# Editing an antibody Fv against ribosomal silencing factor RsfS

Our target was ribosomal silencing factor RsfS from Eubacteriales: MLTDSKKLAMEIAKIIDDKKGQDICVLNIEHISSFADYFIIASGTSTRQVKAIADEIEDKLIEKGIFPDHKEGYDTGTWILLDYLSVVVHVFVEEERHFYNLERVWKDAINENIDKA

We began with this Fv, its heavy chain (HC) and light chain (LC) each numbered sequentially: VH: DVQLQESGPSLVKPSQTLSLTCSVTGDSVDSGAWSWIRKFPGNRLEYMGYVGFLGPKLYNPSLKSRISITRDTSKNQYYLDLNSVTTEDTATYYCANRSGRYWGQGTLVTVSA VL: DIVLTQSPATLSVTPGNSVSLSCRASQSVSYRLHWYQQKSHESPRLLIKYASVLLSGIPSRFRGRGRGTRFRLSINSVETEDFGMYFCQQVYSDNNTFGGGTKLEIK

This is the structural model for those sequences.
């Protein structure tokens, strides 16, 4: 459901913020994707912090019975993807984020402010 | 409904390259993550690697320089290439999505002189 | 690499009895462990994800538990269709390694 996806996306964004993730971007892609409703893009300052952010997201959501479909890139920690089906989370080390610039790839997405959760 | 099907040779000679195709229906190969897994005689499963959403690929360290996993969006397929095979590469090869929910039927590949 | 050790290698059981299969990880994988069943001439079938979450369509006689390094798959009142191989898989690291398997066979 659209409301459930937005609620999940904003909850994940808050977890990232609490874990000192940087440049948190919540992109509404409902109108341009049939597979996901939201992308969340955030940065950490090191691979260690990127892994810690990903771990915290998973740990907090399992307390609510919410599990990812799959995870990518965890071992290197330069770019970790957590796939929650309706919400896909990307956590980058800052340098890696600049190279890929996912916000521009999804330029038609609706960027939503995390403070409005 | 997602379906996966392996295709390729059933017999490969030592030192050659084993090349397999996985055809995906019911989902786009670009929107997911896709794995190759093999089962040896004696029932041991080995995770070989995957191609991910934005292109990161993991290869099992035991296979590292011999393995390549690629995809072709226009055919909705992804591929396994395993170089310099030996008889120890004889196994049933499976394609599967990375979550493990969907698997192909498997194809037996025998490496024999 | 994270090594998963399954025991016993073979488990013989009379239908109607209950069994428990073990999977031990060489390091903590938290809850990030899956269980598969593979019957003769079939592909692996995902039974349980994330240690304890039963997939839709899997009978309730299957139950998973564990966290960290020690995991178990229980089958209450084994049925004849349950015989075959059982594998655990960790999904903590990117190299999603499998255990060596437990063969469940008729006694």
């Amino acid at each position: 459901m659209l409301t459930d996806s937005k609620k999940l996306a904003m909850e994940i964004a808050k977890i990232i913020d609490d874990k000192k993730g940087q440049d948190i971007c919540v992109l509404n892609i409902e109108h341009i994707s049939s597979f996901a409703d939201y992308f969340i893009i955030a940065s950490g300052t090191s691979t260690r912090q990127v892994k810690a952010i990903a771990d915290e997201i998973e740990d907090k959501l399992i307390e609510k019975g919410i599990f990812p479909d799959h995870k990518e890139g965890y071992d290197t920690g330069t770019w970790i993807l957590l796939d929650y089906l309706s919400v896909v989370v990307h956590v980058f080390v800052e340098e890696e984020r600049h190279f890929y610039n996912l916000e521009r790839v999804w330029k038609d997405a609706i960027n939503e402010n995390i403070d409005k959760a | 409904d997602v379906q996966l099907q392996e295709s390729g040779p059933s017999l490969v000679k030592p030192s050659q390259t084993l090349s397999l195709t996985c055809s995906v229906t019911g989902d786009s190969v670009d929107s997911g993550a896709w794995s190759w897994i093999r089962k040896f005689p004696g029932n041991r499963l080995e995770y070989m690697g995957y191609v991910g959403f934005l292109g990161p690929k993991l290869y099992n360290p035991s296979l590292k320089s011999r393995i390549s996993i690629t995809r072709d969006t226009s055919k909705n397929q992804y591929y396994l290439d395993l170089n310099s095979v030996t008889t120890e590469d004889t196994a049933t090869y499976y394609c599967a999505n990375r979550s493990g929910r969907y698997w192909g039927q498997g194809t037996l590949v025998t490496v024999s002189a | 690499d994270i090594v998963l050790t399954q025991s016993p290698a073979t488990l013989s059981v009379t239908p109607g009895n209950s069994v428990s299969l073990s999977c031990r990880a060489s390091q903590s994988v938290s809850y990030r462990l899956h269980w598969y069943q593979q019957k003769s001439h079939e592909s692996p079938r995902l039974l349980i994800k994330y240690a304890s979450v039963l997939l839709s369509g899997i009978p309730s006689r299957f139950r998973g538990r564990g966290r960290g390094t020690r995991f178990r798959l229980s089958i209450n009142s084994v049925e004849t269709e349950d015989f075959g191989m059982y594998f655990c898989q960790q999904v903590y690291s990117d190299n999603n390694t499998f255990g060596g398997g437990t063969k469940l066979e008729i006694k």

Every structure and effect on binding here was a computed prediction, presumably a reasonable guess, and none was measured.

## 1. HC S31W/LC D94T

The starting design served as our template, meaning the best design so far. Its HC Ser31, in CDR-H1, rested against target Phe35, while LC Asp94, in CDR-L3, hydrogen-bonded to the backbone of the target loop Gly73, Tyr74 and Asp75. The S31W/D94T candidate, set against the template, was a far weaker predicted binder.

It could not be placed reliably on the target. Tryptophan may have been too bulky, or threonine unable to replace a carboxylate that accepted backbone hydrogen bonds.

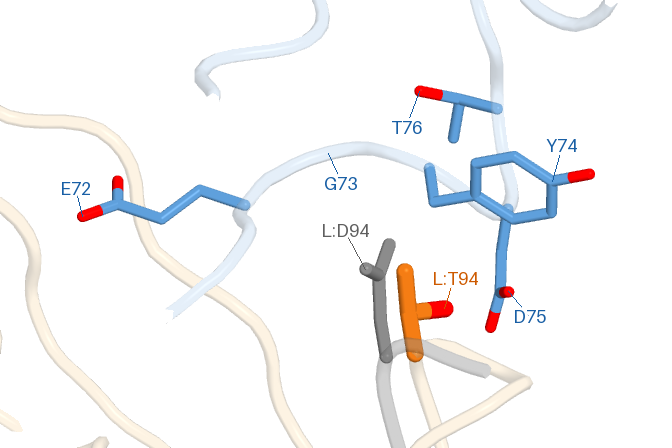
LC D94T overlaid on the template's pose beside target Gly73, Tyr74 and Asp75, with the old side chain gray, the new one orange and target residues blue. Here and below, any dashes link polar atoms that lie close in one sampled model; only those that persist from model to model count as bonds in the text.

## 2. LC V53A

In CDR-L2, LC Val53 leaned on target Phe67. V53A, compared with the template, was predicted to preserve affinity, and the template stayed as it was.

Alanine still reached Phe67, which suggested that valine's extra methyl groups added little.

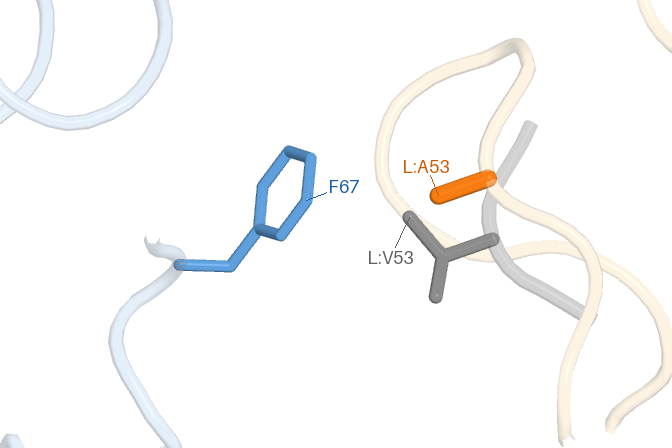
LC V53A next to target Phe67.

## 3. HC S31L/Y50T

Here HC Ser31 touched target Phe35, and HC Tyr50, in CDR-H2, lay against target Glu72 and hydrogen-bonded to the Gly73 backbone. Computationally, the binder carrying S31L/Y50T bound much less favorably than the template.

Leucine kept the Phe35 contact, but threonine made no lasting contact. HC Phe53, Pro56 and Leu58 picked up target Phe35, Trp79 and Glu72, respectively, while LC Asp94 lost its packing against target Tyr74. Removing the ring over Glu72 was a plausible cause, though leucine may have contributed.

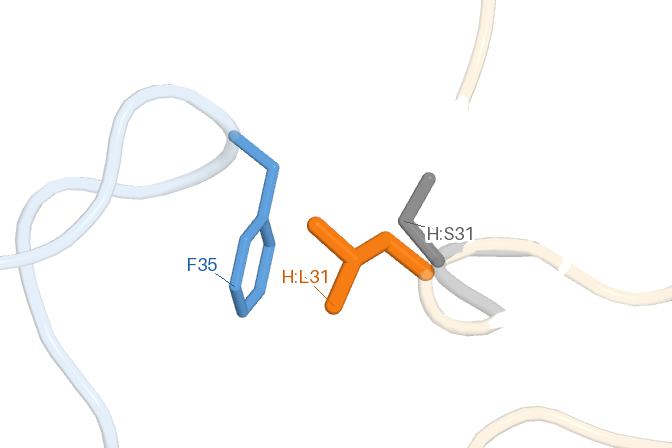
HC S31L next to target Phe35.

## 4. HC F53Y/S99G

HC Phe53, in CDR-H2, nestled among target Phe39, Leu81 and His90, with its backbone hydrogen-bonded to Glu72. HC Ser99, in CDR-H3, touched target Asp69. The F53Y/S99G candidate was modelled as a weaker binder than the template.

Tyrosine kept Leu81 and the backbone bond, but its other partners became target Phe35 and Val88. Glycine only grazed Asp69 and His70. Perhaps the hydroxyl suited this largely nonpolar patch poorly, or glycine loosened its loop.

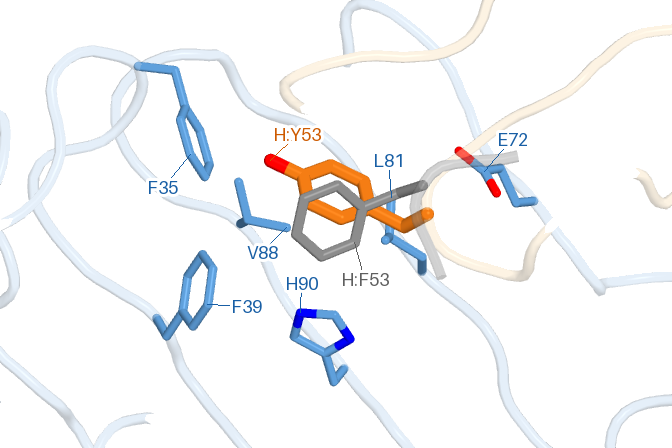
HC F53Y among target Phe35, Phe39, Glu72, Leu81, Val88 and His90.

## 5. HC S31F/LC V91W

This candidate put rings at HC Ser31, beside target Phe35, and at LC Val91, a CDR-L3 residue that brushed target Lys71. The pair was predicted to reduce affinity relative to the template.

Phenylalanine met Phe35 and tryptophan met target His70, but LC Tyr50 lost its hydrogen bond to the target Pro68 backbone. Added bulk may have shifted the Fv, making new contacts at the expense of an existing one.

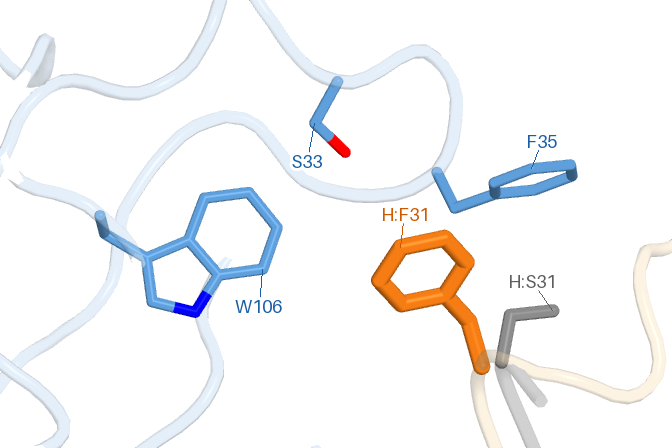
HC S31F near target Ser33, Phe35 and Trp106.

## 6. HC G55P

HC Gly55, in CDR-H2, had no consistent partner on the target. Computationally, the binder carrying G55P bound more favorably than the template, and it became the new template.

Proline settled against target Trp79 and Tyr100. Its ring offers a nonpolar surface to aromatic side chains and also restricts the backbone, so both packing and a stiffer loop may have helped.

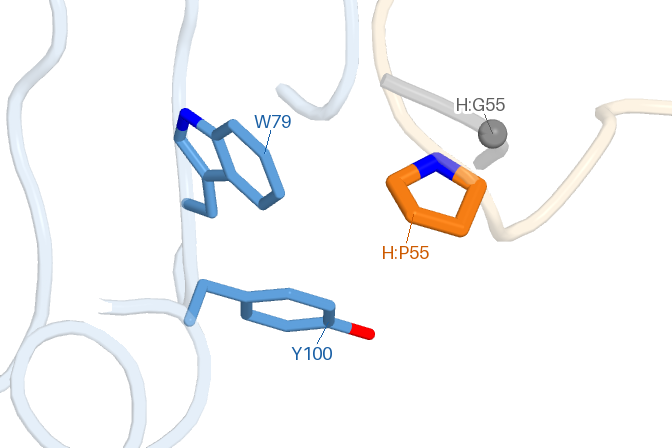
HC G55P beside target Trp79 and Tyr100.

## 7. HC P55G/S99G

Now glycine replaced both HC Pro55, which touched target Trp79 and Tyr100, and HC Ser99, which touched target Asp69. This candidate, set against the template, was a weaker predicted binder.

Position 55 lost its contacts, HC Phe53 also lost contact with Trp79, and HC Gly99 hardly reached target Asp69 and His70. That fitted a useful role for proline, although the share due to S99G remained uncertain.

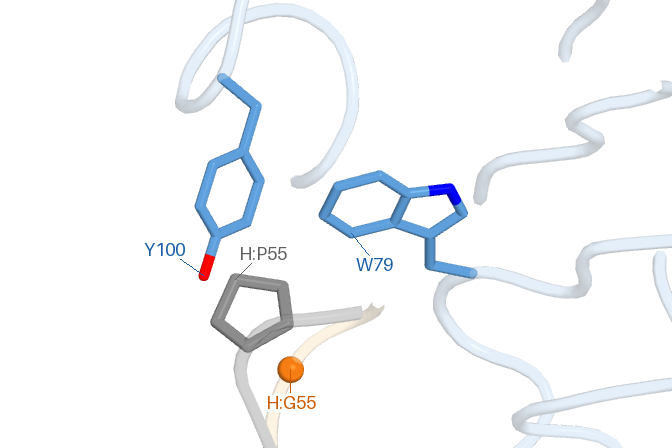
HC P55G beside target Trp79 and Tyr100.

## 8. LC Y31D/S93R

LC Tyr31, in CDR-L1, hydrogen-bonded to Asp59 and rested on Ile62 of a target helix. LC Ser93, in CDR-L3, only skimmed target Asp75. Y31D/S93R was predicted to enhance affinity over the template, and both edits were carried forward.

Arginine lay against Asp75 and formed a salt bridge with it, whereas aspartate kept just a faint contact with Ile62. The new charge pair seemed the likelier source of the gain, but neither edit was tried alone.

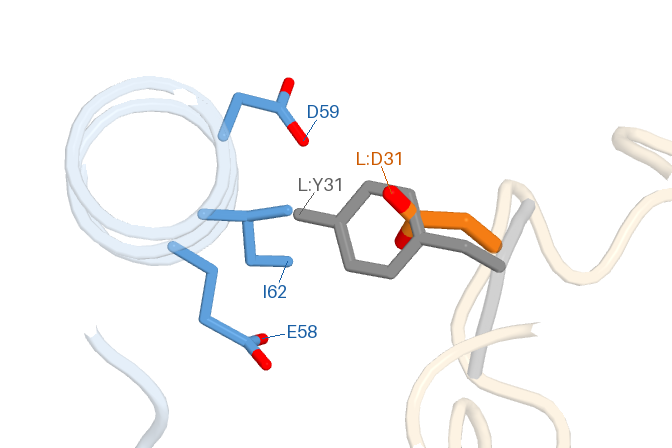
LC Y31D facing target Glu58, Asp59 and Ile62.

## 9. HC Y50F/LC S30R

In this template, HC Tyr50 sat against target Glu72, and LC Ser30, in CDR-L1, scarcely reached target Asp59. Computationally, the binder carrying Y50F/S30R bound more favorably, so both edits joined the template.

Phenylalanine kept the Glu72 contact. Arginine formed a salt bridge with Asp59 and touched target Asp55, and LC Tyr92 gained packing and a hydrogen bond with Asp55. Positive charge probably suited this acidic helix, though removing the hydroxyl at HC position 50 may also have helped.

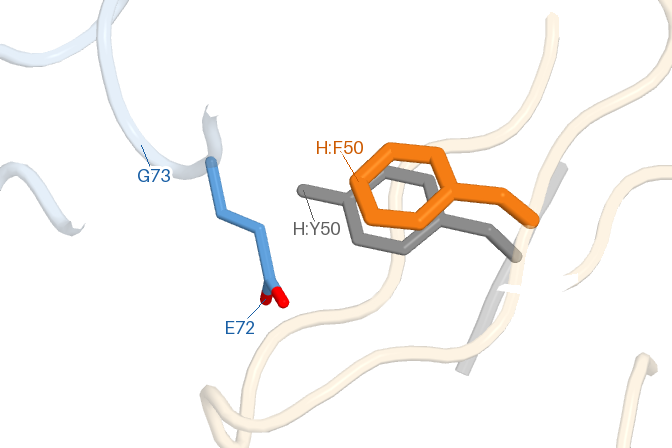
HC Y50F beside target Glu72 and Gly73.

## 10. LC R30G/Y50W

LC Arg30 engaged target Asp55 and Asp59, while LC Tyr50, in CDR-L2, covered target Ile62, Phe67 and Pro68. The R30G/Y50W candidate, set against the template, was expected to be a far weaker binder.

No trustworthy bound arrangement emerged. Glycine could not supply the salt bridge, and tryptophan may have crowded the nonpolar patch, but their effects could not be separated.

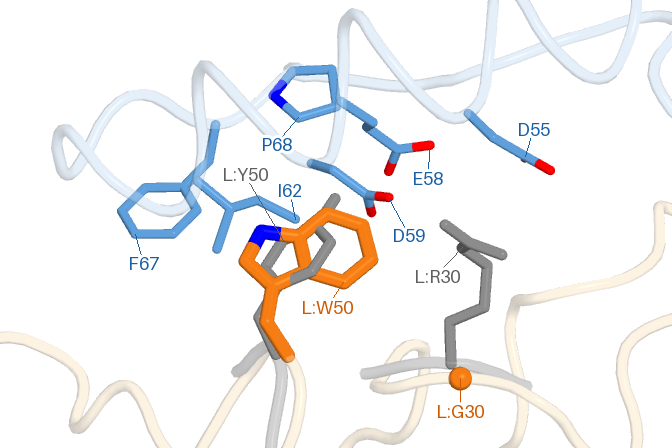
LC R30G/Y50W overlaid on the template's pose, with target Asp55, Asp59, Ile62, Phe67 and Pro68.

## 11. HC G52E

HC Gly52, in CDR-H2, made only glancing contact with target Glu72. G52E, compared with the template, was predicted to reduce affinity sharply.

This edit alone left the binding geometry uncertain. A likely explanation was that glutamate brought bulk into a tight space and negative charge close to Glu72; the loop may also have needed glycine's backbone freedom.

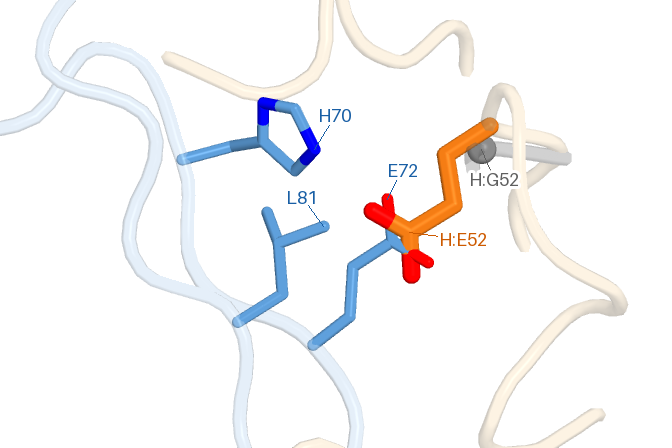
HC G52E overlaid on the template's pose near target His70, Glu72 and Leu81.

## 12. HC N97H/LC D94N

HC Asn97, in CDR-H3, brushed target Asp69. LC Asp94 lay along target Gly73 to Asp75, hydrogen-bonding to the backbone of Tyr74 and Asp75. Computationally, the binder carrying N97H/D94N bound far less favorably than the template.

Its placement was too uncertain to assign contacts. As in candidate 1, losing the carboxylate may have released the target loop, but both candidates carried another edit that could have been responsible.

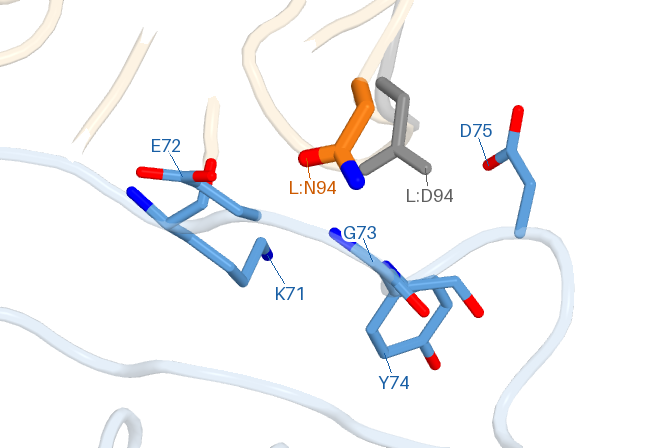
LC D94N overlaid on the template's pose along target Lys71 to Asp75.

## 13. LC R93K

By now LC Arg93 rested on target Tyr74 and Asp75, without its earlier salt bridge. The R93K candidate was a roughly equivalent predicted binder, and the template kept arginine.

Lysine touched Asp75 but not Tyr74, and HC Pro55 regained a contact with target Tyr100 that had lapsed. Either long, positive side chain apparently suited this spot.

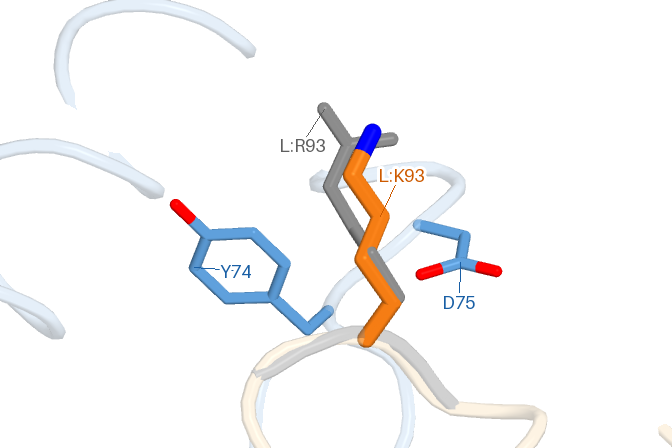
LC R93K beside target Tyr74 and Asp75.

## 14. HC A33Q/LC Y50R

HC Ala33, in CDR-H1, sat against target His70, and LC Tyr50 against target Ile62, Phe67 and Pro68. A33Q/Y50R was predicted to reduce affinity greatly relative to the template.

There was no dependable complex to inspect. Glutamine may have overfilled alanine's space, and arginine may have been a poor substitute for a ring on a hydrophobic surface.

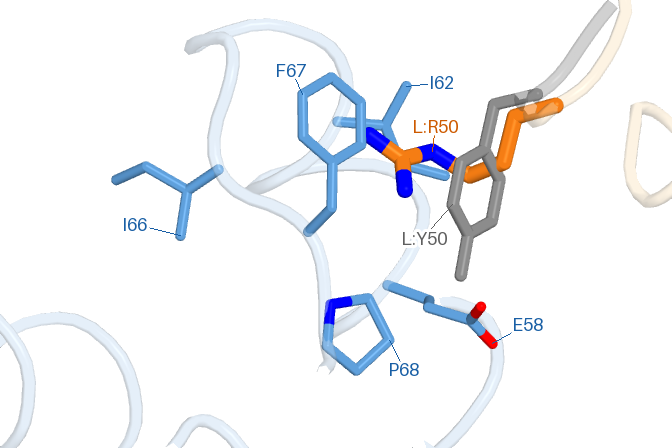
LC Y50R overlaid on the template's pose near target Glu58, Ile62, Ile66, Phe67 and Pro68.

## 15. HC F50W/F53L

HC Phe50 touched target Glu72, while HC Phe53 now lay against target His70, Leu81 and Asp83, its backbone still bonded to Glu72. Computationally, the binder carrying F50W/F53L bound less favorably than the template.

Tryptophan retained Glu72, and leucine retained everything but Asp83. Elsewhere, LC Tyr50 lost target Pro68. Leucine may have filled its site less fully, or tryptophan may have nudged the Fv aside.

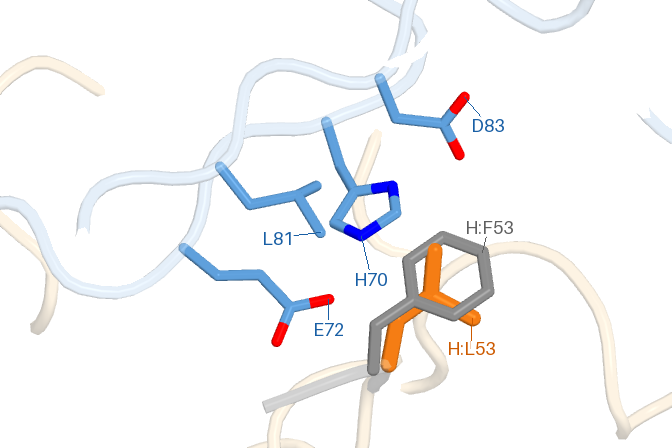
HC F53L among target His70, Glu72, Leu81 and Asp83.

## What the predictions favored

The best design was candidate 9, carrying HC Y50F/G55P and LC S30R/Y31D/S93R: VH: DVQLQESGPSLVKPSQTLSLTCSVTGDSVDSGAWSWIRKFPGNRLEYMGFVGFLPPKLYNPSLKSRISITRDTSKNQYYLDLNSVTTEDTATYYCANRSGRYWGQGTLVTVSA VL: DIVLTQSPATLSVTPGNSVSLSCRASQSVRDRLHWYQQKSHESPRLLIKYASVLLSGIPSRFRGRGRGTRFRLSINSVETEDFGMYFCQQVYRDNNTFGGGTKLEIK

It was predicted to bind far better than the starting design, and its interface was modelled with confidence.

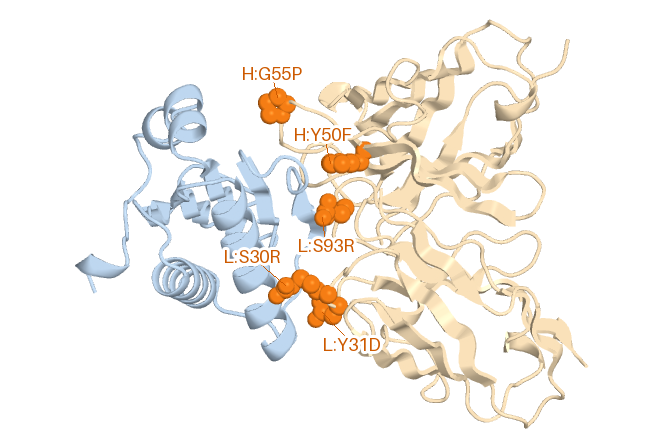
The whole final complex, with the target pale blue, the binder pale orange and side chains that differ from the start as orange spheres.

So what did RsfS want? Over the target strands bearing His70, Glu72, Trp79 and Leu81, the predictions favored closely fitting nonpolar residues: HC Phe50, Phe53, Leu54 and Pro55, with small HC Ala33 and Gly52 alongside. Of the gains, only proline's was isolated. HC Arg98 and LC Tyr92 added hydrogen bonds to target Lys71.

On the light chain, they favored positive charge, with LC Arg30 and Arg32 facing the acidic helix bearing target Asp55, Glu58 and Asp59, and arginine or lysine at LC position 93 beside target Asp75. They also favored keeping LC Tyr50 on the target's Phe67 patch, where LC position 53 tolerated valine or alanine, and keeping LC Asp94 on the loop backbone despite the nearby negative charge of target Asp75.

The clearest thing to avoid was glutamate at HC position 52. With less certainty, because those edits came in pairs, the predictions also disfavored bulk at HC position 31, glycine at HC position 99, threonine or tryptophan at HC position 50, and the replacements tried for HC Phe53, LC Tyr50 and LC Asp94.